Interviewer: Which surface of the target does this binder cover? The target is a DUF4258 domain-containing protein from Gammaproteobacteria, and the binder is a 63-residue minibinder.
Target sequence: MKKNNPQGTVVFTLSEYTARKIINDLAENHTDRIRWSKHIKERMLERGVTTGQVLALLKSKRSVFREGPYLEINGDWKFNIKGMAAGSIIELSVAIKNHNDNPTSILITVWVH
Starting binder sequence: QLLADQFTEEQIRRMRVNLNVVSLHLKYDSDILSPAARASNEAARAYLRDALKQIDEELAAAQ

The predicted pose of the binder on its target:
């Protein structure tokens, strides 16, 4: 009897739990692997969001996923998280890129609710 | 007879995605994985790693 390969026919998805654990770890221990896109820097200036507020949301164990994680065509996992940071409710669009089990985050954009 | 011939390009792409996901789960979910779940995830990672290595070698040899 030939063995089926369920691993090649099933798509595994990155869970919200794991995605939060990754960004918590990056923000707490590996800030050198957090990349700040040109776009998020522009939005932060426009919207009065500080680096400290963004890092506080990334560290939060109570952030709420508004979208994703979704697998992008380039292989990144993209999601939006929302939460309170320094008295403002902010939402981040984030991508995670994994390379040899050392994931990097890319901060795409931010807005204030 | 080649392992690469048993899978479509899309299936191989899914295998690469699955290897990345299971590896991240093993690294970051250690606090919630039972010993049985950990063993199952480790077996999946080992299978995917070995299969993709063989597929990559077979495709390179066919160039």

Designer: It covers the target's N-terminal loop, one face of a helix, and a patch of strand residues beside them. The loop runs from M1 to L14 and offers exposed backbone as well as the side chains of V11 and F12. The helix contributes Y17, T18, K21, I22 and D25. The strands supply L71, W77, I96, N98 and P103. Most of the binder's contacts come from its first helix. At the far end of that helix, the binder's Y28 and D31 meet the target's K21, with D31 forming a salt bridge. Everything discussed here, structures and outcomes alike, is computed; nothing has been measured at the bench.

Interviewer: Take V22P, in the middle of the binder's first helix. Which is predicted to bind more strongly, the variant or the incumbent?

Designer: The incumbent, by a large predicted margin, so V22 stays. V22 packs against the target's F12. With P22 the model finds no dependable placement for the binder, so there are no new contacts to read. A likely reason is that proline disrupts the middle of a helix, and this helix carries most of the interface.

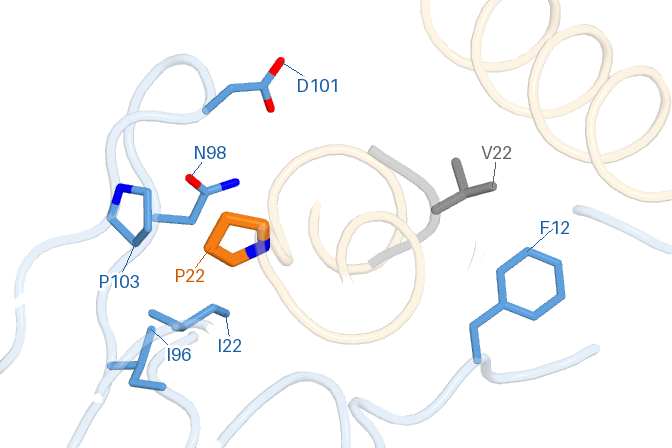
V22P laid onto the earlier design's pose, with the old side chain in gray, the new one in orange and target residues including F12, I22 and P103 in blue. Each close-up shows one of several predicted models, with close polar atoms joined by dashes; the text counts only contacts that most of the models share.

Interviewer: Now two edits together on the first helix, V21T and H25K. Is that variant a stronger or a weaker binder than the incumbent?

Designer: Neither; it is predicted to be about on par, and the incumbent is kept. V21 packs on the target's F12, T13 and W77. T21 stays on F12 and T13 and hydrogen-bonds to W77. H25 rests on T18, while K25 makes only slight contact with T13 and T18. Threonine is close to valine in size, which may be why the site tolerates it, but the pair doesn't show what either edit does alone.

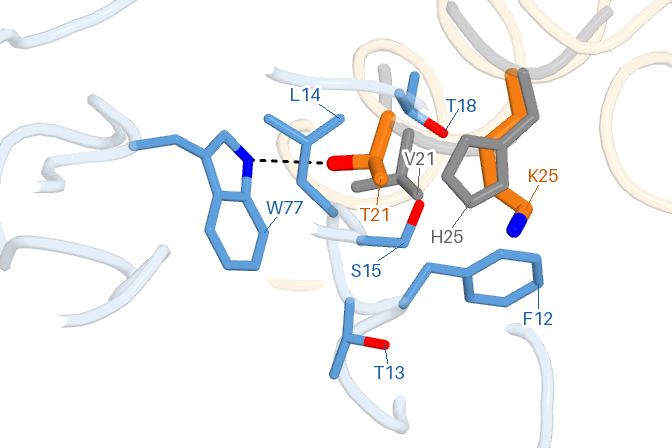
V21T and H25K beside the target's F12, T13, T18 and W77.

Interviewer: Is N18G, also on the first helix, deleterious to binding of the target?

Designer: Yes, strongly so in the predictions, and N18 is retained. Its side chain hydrogen-bonds to the target's backbone at Q7, V10 and F12, and it packs on F12 too. Glycine has no side chain to do any of this, and the modelled binder loses its reliable placement. Glycine also loosens helices, so the missing hydrogen bonds may be only part of the cost.

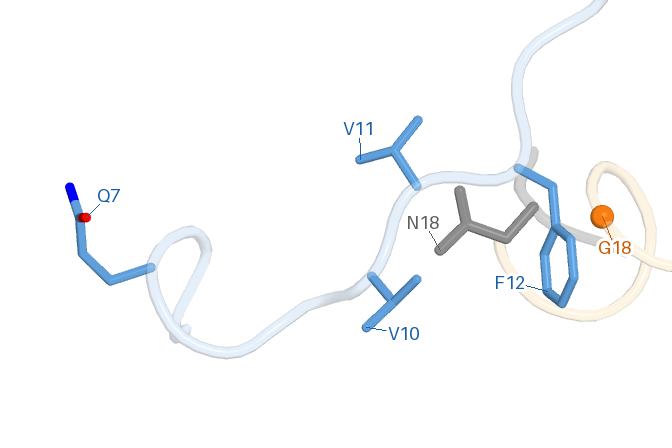
N18G facing the target's loop residues Q7, V10, V11 and F12.

Interviewer: Further along the same helix, rank L24M against the incumbent.

Designer: The incumbent is predicted to bind much more strongly, so L24 remains. L24 sits among the target's L14, I22, N98 and P103, a mostly greasy pocket. Methionine is greasy as well, yet the model can't place this variant dependably. The contacts don't explain why so mild a change costs so much.

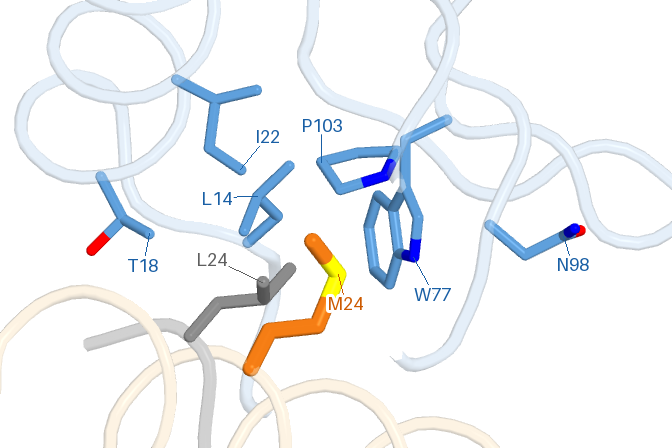
L24M among the target's L14, I22, N98 and P103.

Interviewer: And L24W at the same position: stronger or weaker than the incumbent?

Designer: Much weaker, according to the prediction, and L24 stays again. The surroundings are the same L14, I22, N98 and P103, and once more no trustworthy placement emerges. Tryptophan is far bulkier than leucine, so crowding is a plausible cause, though without a settled pose it can't be checked.

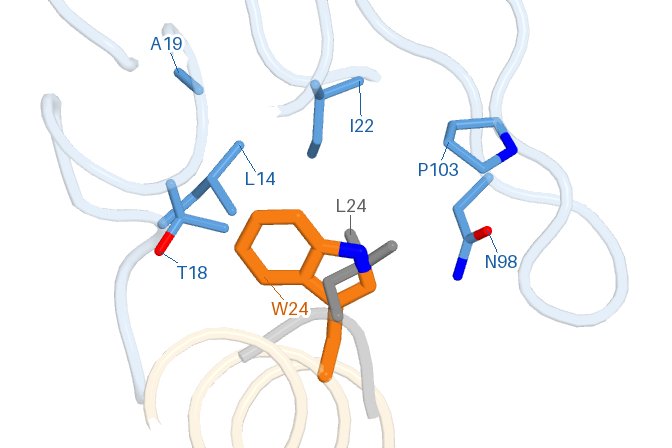
L24W laid onto the earlier design's pose, near the target's L14, I22, N98 and P103.

Interviewer: Moving to the start of the first helix, is R14M deleterious?

Designer: No, it is advantageous: the variant is predicted to bind better, and M14 is carried forward. R14 packs on the target's V11. M14 keeps that contact and reaches L71 as well. Nearby, the binder's F7 picks up P6 and T9, and M15 picks up T9. An uncharged, greasy side chain probably suits V11 and L71 better than a charged one.

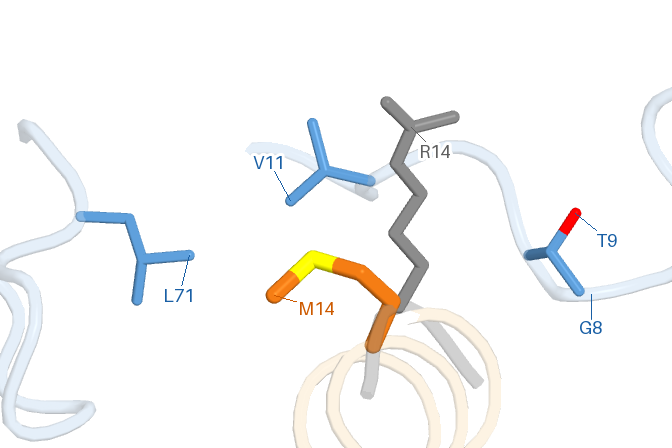
R14M against the target's T9, V11 and L71.

Interviewer: With M14 in place, V17T and V22L are made together. Which is expected to bind more strongly, this variant or the incumbent?

Designer: The incumbent is the predicted stronger binder, so both valines stay. The edited residues hold their direct contacts: T17 still packs on the target's L71, and L22 on F12. The losses are among their neighbors, where F7 and M15 let go of T9 and N18 lets go of V11. Threonine is more polar than valine and leucine is larger, so either could be at fault; the pair can't separate them.

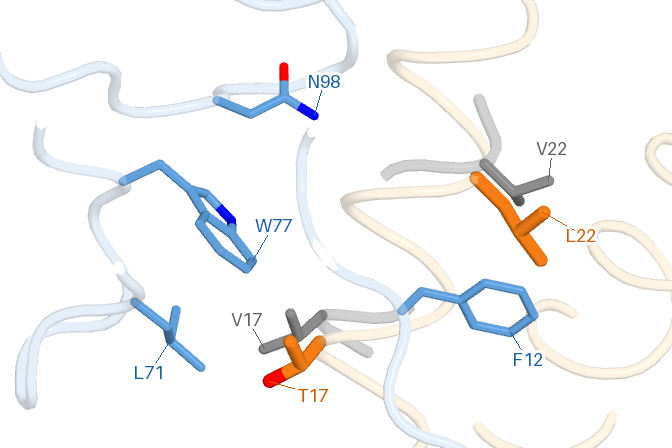
V17T and V22L near the target's F12, L71 and W77.

Interviewer: Back to position 24, this time with L24F. Is it a stronger or a weaker binder?

Designer: Weaker, the model predicts, so leucine is kept. In the incumbent, L24 packs on the target's L14, I22 and P103. F24 holds I22 and P103 but loses L14. Elsewhere, F7 and M15 lose T9, and N18 loses its hydrogen bond to the backbone of G8. The larger ring may be a poorer fit in this version of the binder.

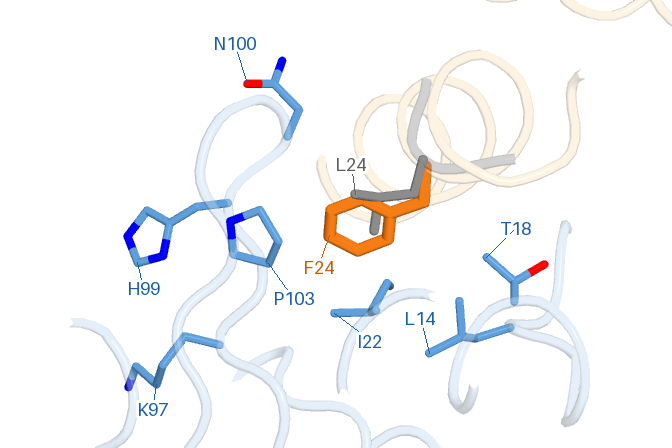
L24F beside the target's L14, I22 and P103.

Interviewer: Is N18A deleterious to binding?

Designer: Yes, it is predicted to be weaker, and N18 stays. In the incumbent, N18 hydrogen-bonds to the target's backbone at G8, V10 and F12 and packs on V11 and F12. A18 keeps only F12. The whole pose shifts, and F7 and Q11 lose contacts around P6 and T9. Alanine suits a helix but can't form side-chain hydrogen bonds, so their loss is a likely part of the penalty.

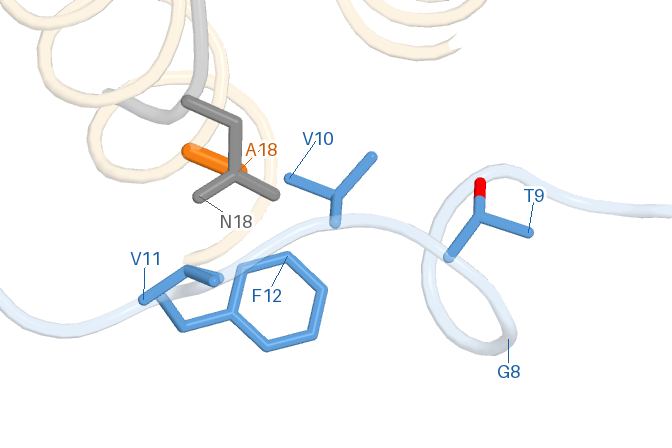
N18A facing the target's G8, V10, V11 and F12.

Interviewer: Now M14N, which replaces the methionine carried forward. How does it rank against the incumbent?

Designer: Neither comes out ahead; the two are predicted to be equivalent, so M14 stays for now. M14 packs on the target's V11 and L71. N14 gives up L71 but packs on T9 and V11 and hydrogen-bonds to the backbone of T9. The binder's Y47 loses its hydrogen bond to the backbone of Q7. It looks like a trade of greasy contact for polar contact.

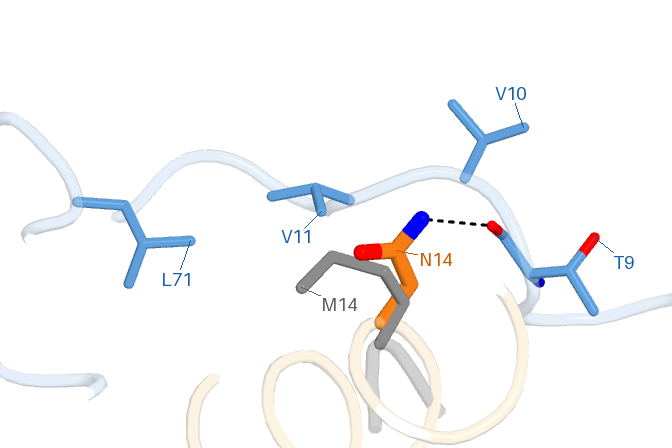
M14N with the target's T9, V11 and L71.

Interviewer: Then M14K, combined with Y47F on the binder's second helix. Stronger or weaker?

Designer: Weaker, by prediction, and neither edit is kept. K14 still packs on the target's V11 but loses L71. Y47 packs on Q7 and hydrogen-bonds to its backbone, while F47 has no lasting contact with the target. Phenylalanine lacks tyrosine's hydroxyl, and lysine puts a charge beside greasy residues. Either might contribute, and the pair can't say which matters more.

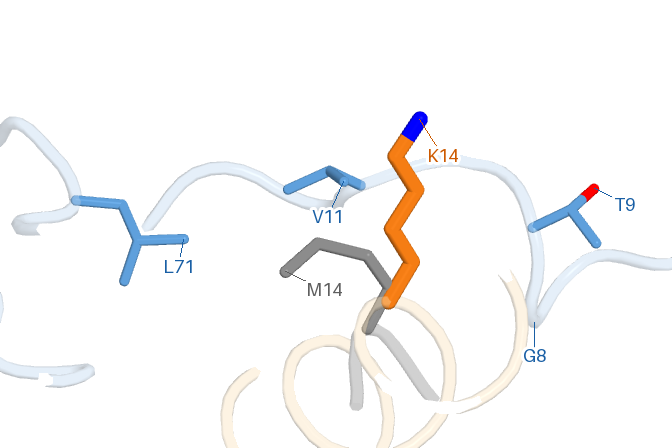
M14K close to the target's G8, T9, V11 and L71.

Interviewer: H25K now stands alone, without V21T. Is it deleterious?

Designer: No, the prediction calls it advantageous, and K25 joins M14 in the incumbent. The contacts don't explain this. H25 packs on the target's L14 and T18, whereas K25 only grazes T18. D29 gains packing on T18, but M15 loses T9 and Y47 loses its hydrogen bond to the backbone of Q7. Direct contact at position 25 seems not to be what counts.

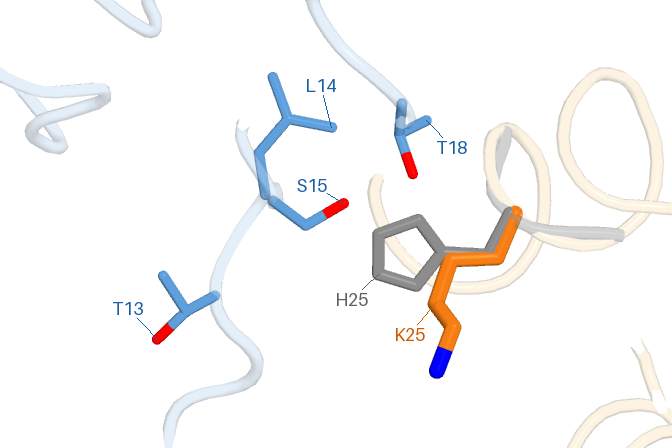
H25K near the target's T13, L14 and T18.

Interviewer: At position 24 again, L24E. Which is predicted to bind more strongly?

Designer: The incumbent, by a wide predicted margin, so L24 holds. It packs on the target's I22, N98 and P103. With E24 the model has no credible placement. A negative charge is poorly suited to a site lined by I22 and P103, which is the likely problem.

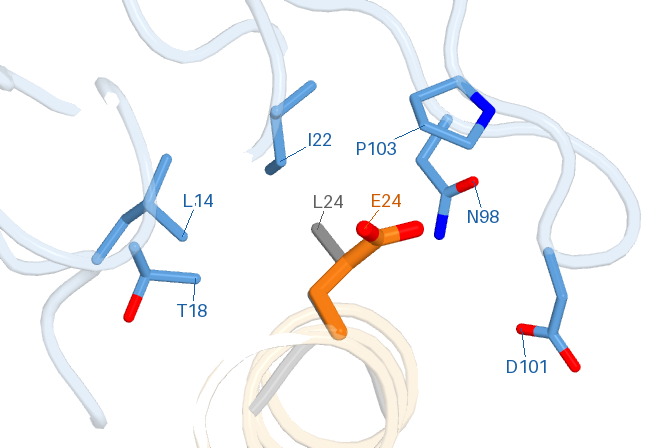
L24E laid onto the earlier design's pose, near the target's I22, N98, D101 and P103.

Interviewer: M14N and L24F have each been tried singly. Made together, with K25 present, do they give a stronger or a weaker binder?

Designer: Stronger, the model predicts, and both are carried forward, giving N14, F24 and K25. N14 hydrogen-bonds to the target's T9 backbone and packs on T9 and V11. F24 packs on I22, N98 and P103, as L24 does, and adds I96. M15 regains T9, and V17 reaches W77. The broad aromatic ring may now fill the greasy site better. Since L24F alone ranks lower in the earlier background, its value seems to depend on its surroundings, and the credit can't be divided.

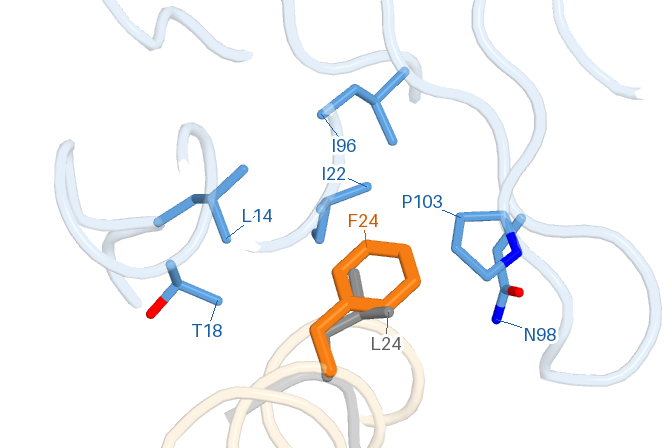
L24F, from the variant that also carries M14N, against the target's I22, I96, N98 and P103.

Interviewer: Is F24E, made on that new incumbent, deleterious?

Designer: Yes, severely so in the prediction, and F24 stays. F24 packs on the target's I22, I96, N98 and P103, and E24 leaves the model without a dependable pose. Glutamate fares just as badly when it replaces leucine here, which supports the idea that this greasy site rejects a charge.

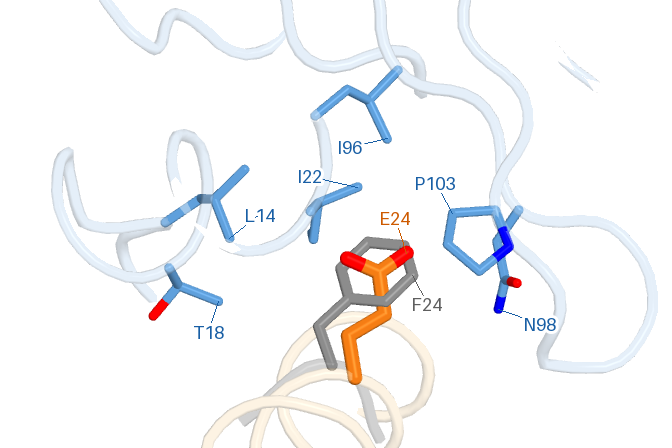
F24E laid onto the earlier design's pose, near the target's I22, I96, N98 and P103.

Interviewer: Rank V21L against the incumbent.

Designer: The incumbent is predicted to be far stronger, so V21 remains. V21 packs on the target's F12 and W77. L21 touches both and adds L14, so the contact list doesn't explain the drop. Leucine is larger than valine, and one possibility is that the site has no room to spare.

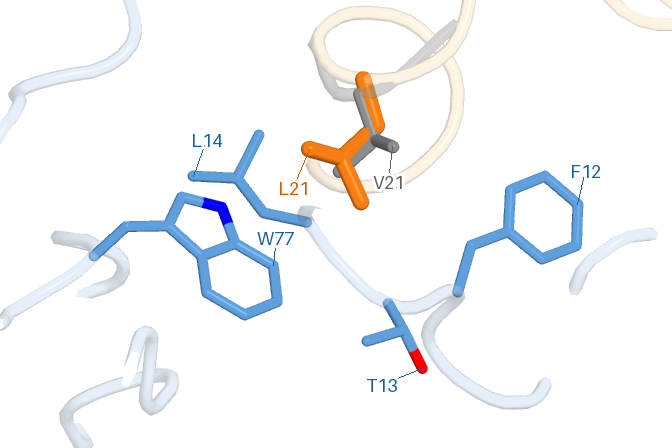
V21L among the target's F12, L14 and W77.

Interviewer: Next, Q11F near the start of the first helix, together with F24W. Stronger or weaker than the incumbent?

Designer: Weaker, on the model's prediction, and both edits are dropped. F11 packs on the target's P6 and G8 as well as T9, which Q11 already touches. W24 gains L14, W77 and D101 and hydrogen-bonds to the backbone of N100, but loses N98. Meanwhile N14 swaps its backbone hydrogen bond at T9 for one at G8, and F7 loses T9. So more contacts don't mean a better prediction. Both new side chains are bulky, and their effects can't be separated.

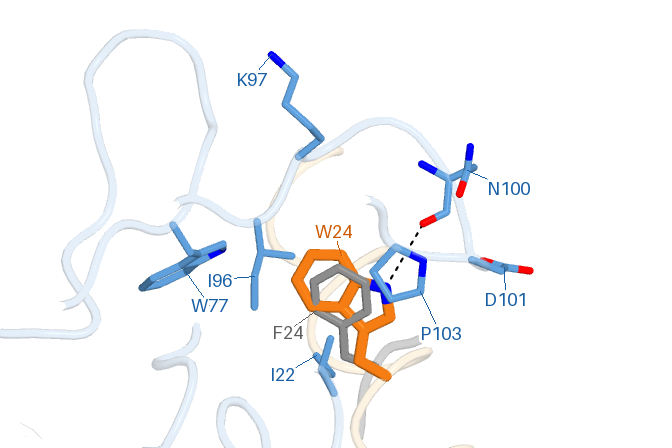
F24W, from the variant that also carries Q11F, near the target's I22, W77, N100 and P103.

Interviewer: And V21A: is it deleterious?

Designer: Yes, heavily so by prediction, and V21 stays. A21 still packs on the target's F12 but no longer reaches W77. Alanine is smaller than valine, so the lost contact with W77 probably explains at least some of the drop.

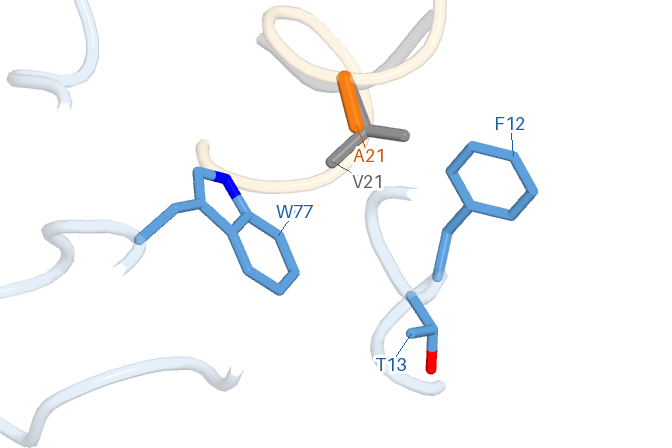
V21A beside the target's F12, T13 and W77.

Interviewer: Where does that leave the design?

Designer: The best design is the incumbent with N14, F24 and K25, which replace the starting R14, L24 and H25. It is predicted to bind far more strongly than the starting design.
Final binder sequence: QLLADQFTEEQIRNMRVNLNVVSFKLKYDSDILSPAARASNEAARAYLRDALKQIDEELAAAQ

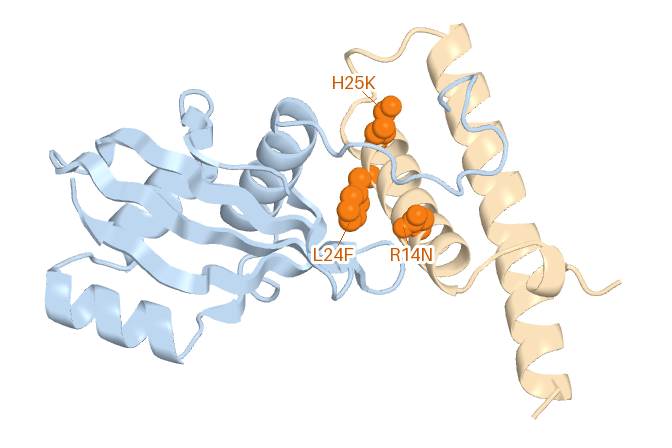
The whole final complex, with the target in pale blue, the binder in pale orange and the side chains that differ from the start, at positions 14, 24 and 25, as orange spheres.

Interviewer: So what does this target want from a binder?

Designer: The predictions favor a steady first helix that presents a few well-matched side chains. Position 18 wants asparagine, whose side chain hydrogen-bonds to the loop backbone around G8, V10 and F12; alanine costs binding and glycine costs more. Position 21 wants valine's size against F12 and W77. Both leucine and alanine fall far short there, while threonine has been tried only alongside H25K.

Position 24 wants a greasy side chain against I22 and P103, but not just any. Phenylalanine does well together with N14 and K25, leucine serves in the earlier versions, and methionine and tryptophan disappoint. Glutamate should be avoided. Position 14 does better with methionine than arginine beside V11, and asparagine matches methionine by bonding to the loop backbone. Lysine there is in doubt, because it was tried only with Y47F. At position 25, lysine is favored over histidine, for reasons the contacts don't reveal.

Proline should stay out of position 22. V17T and V22L are discouraged only as a pair. The contacts that Y28, D29 and D31 make with the target's helix persist in the final model, including the salt bridge from D31 to K21. No edit tests them, so keeping them is a sensible default rather than a demonstrated need.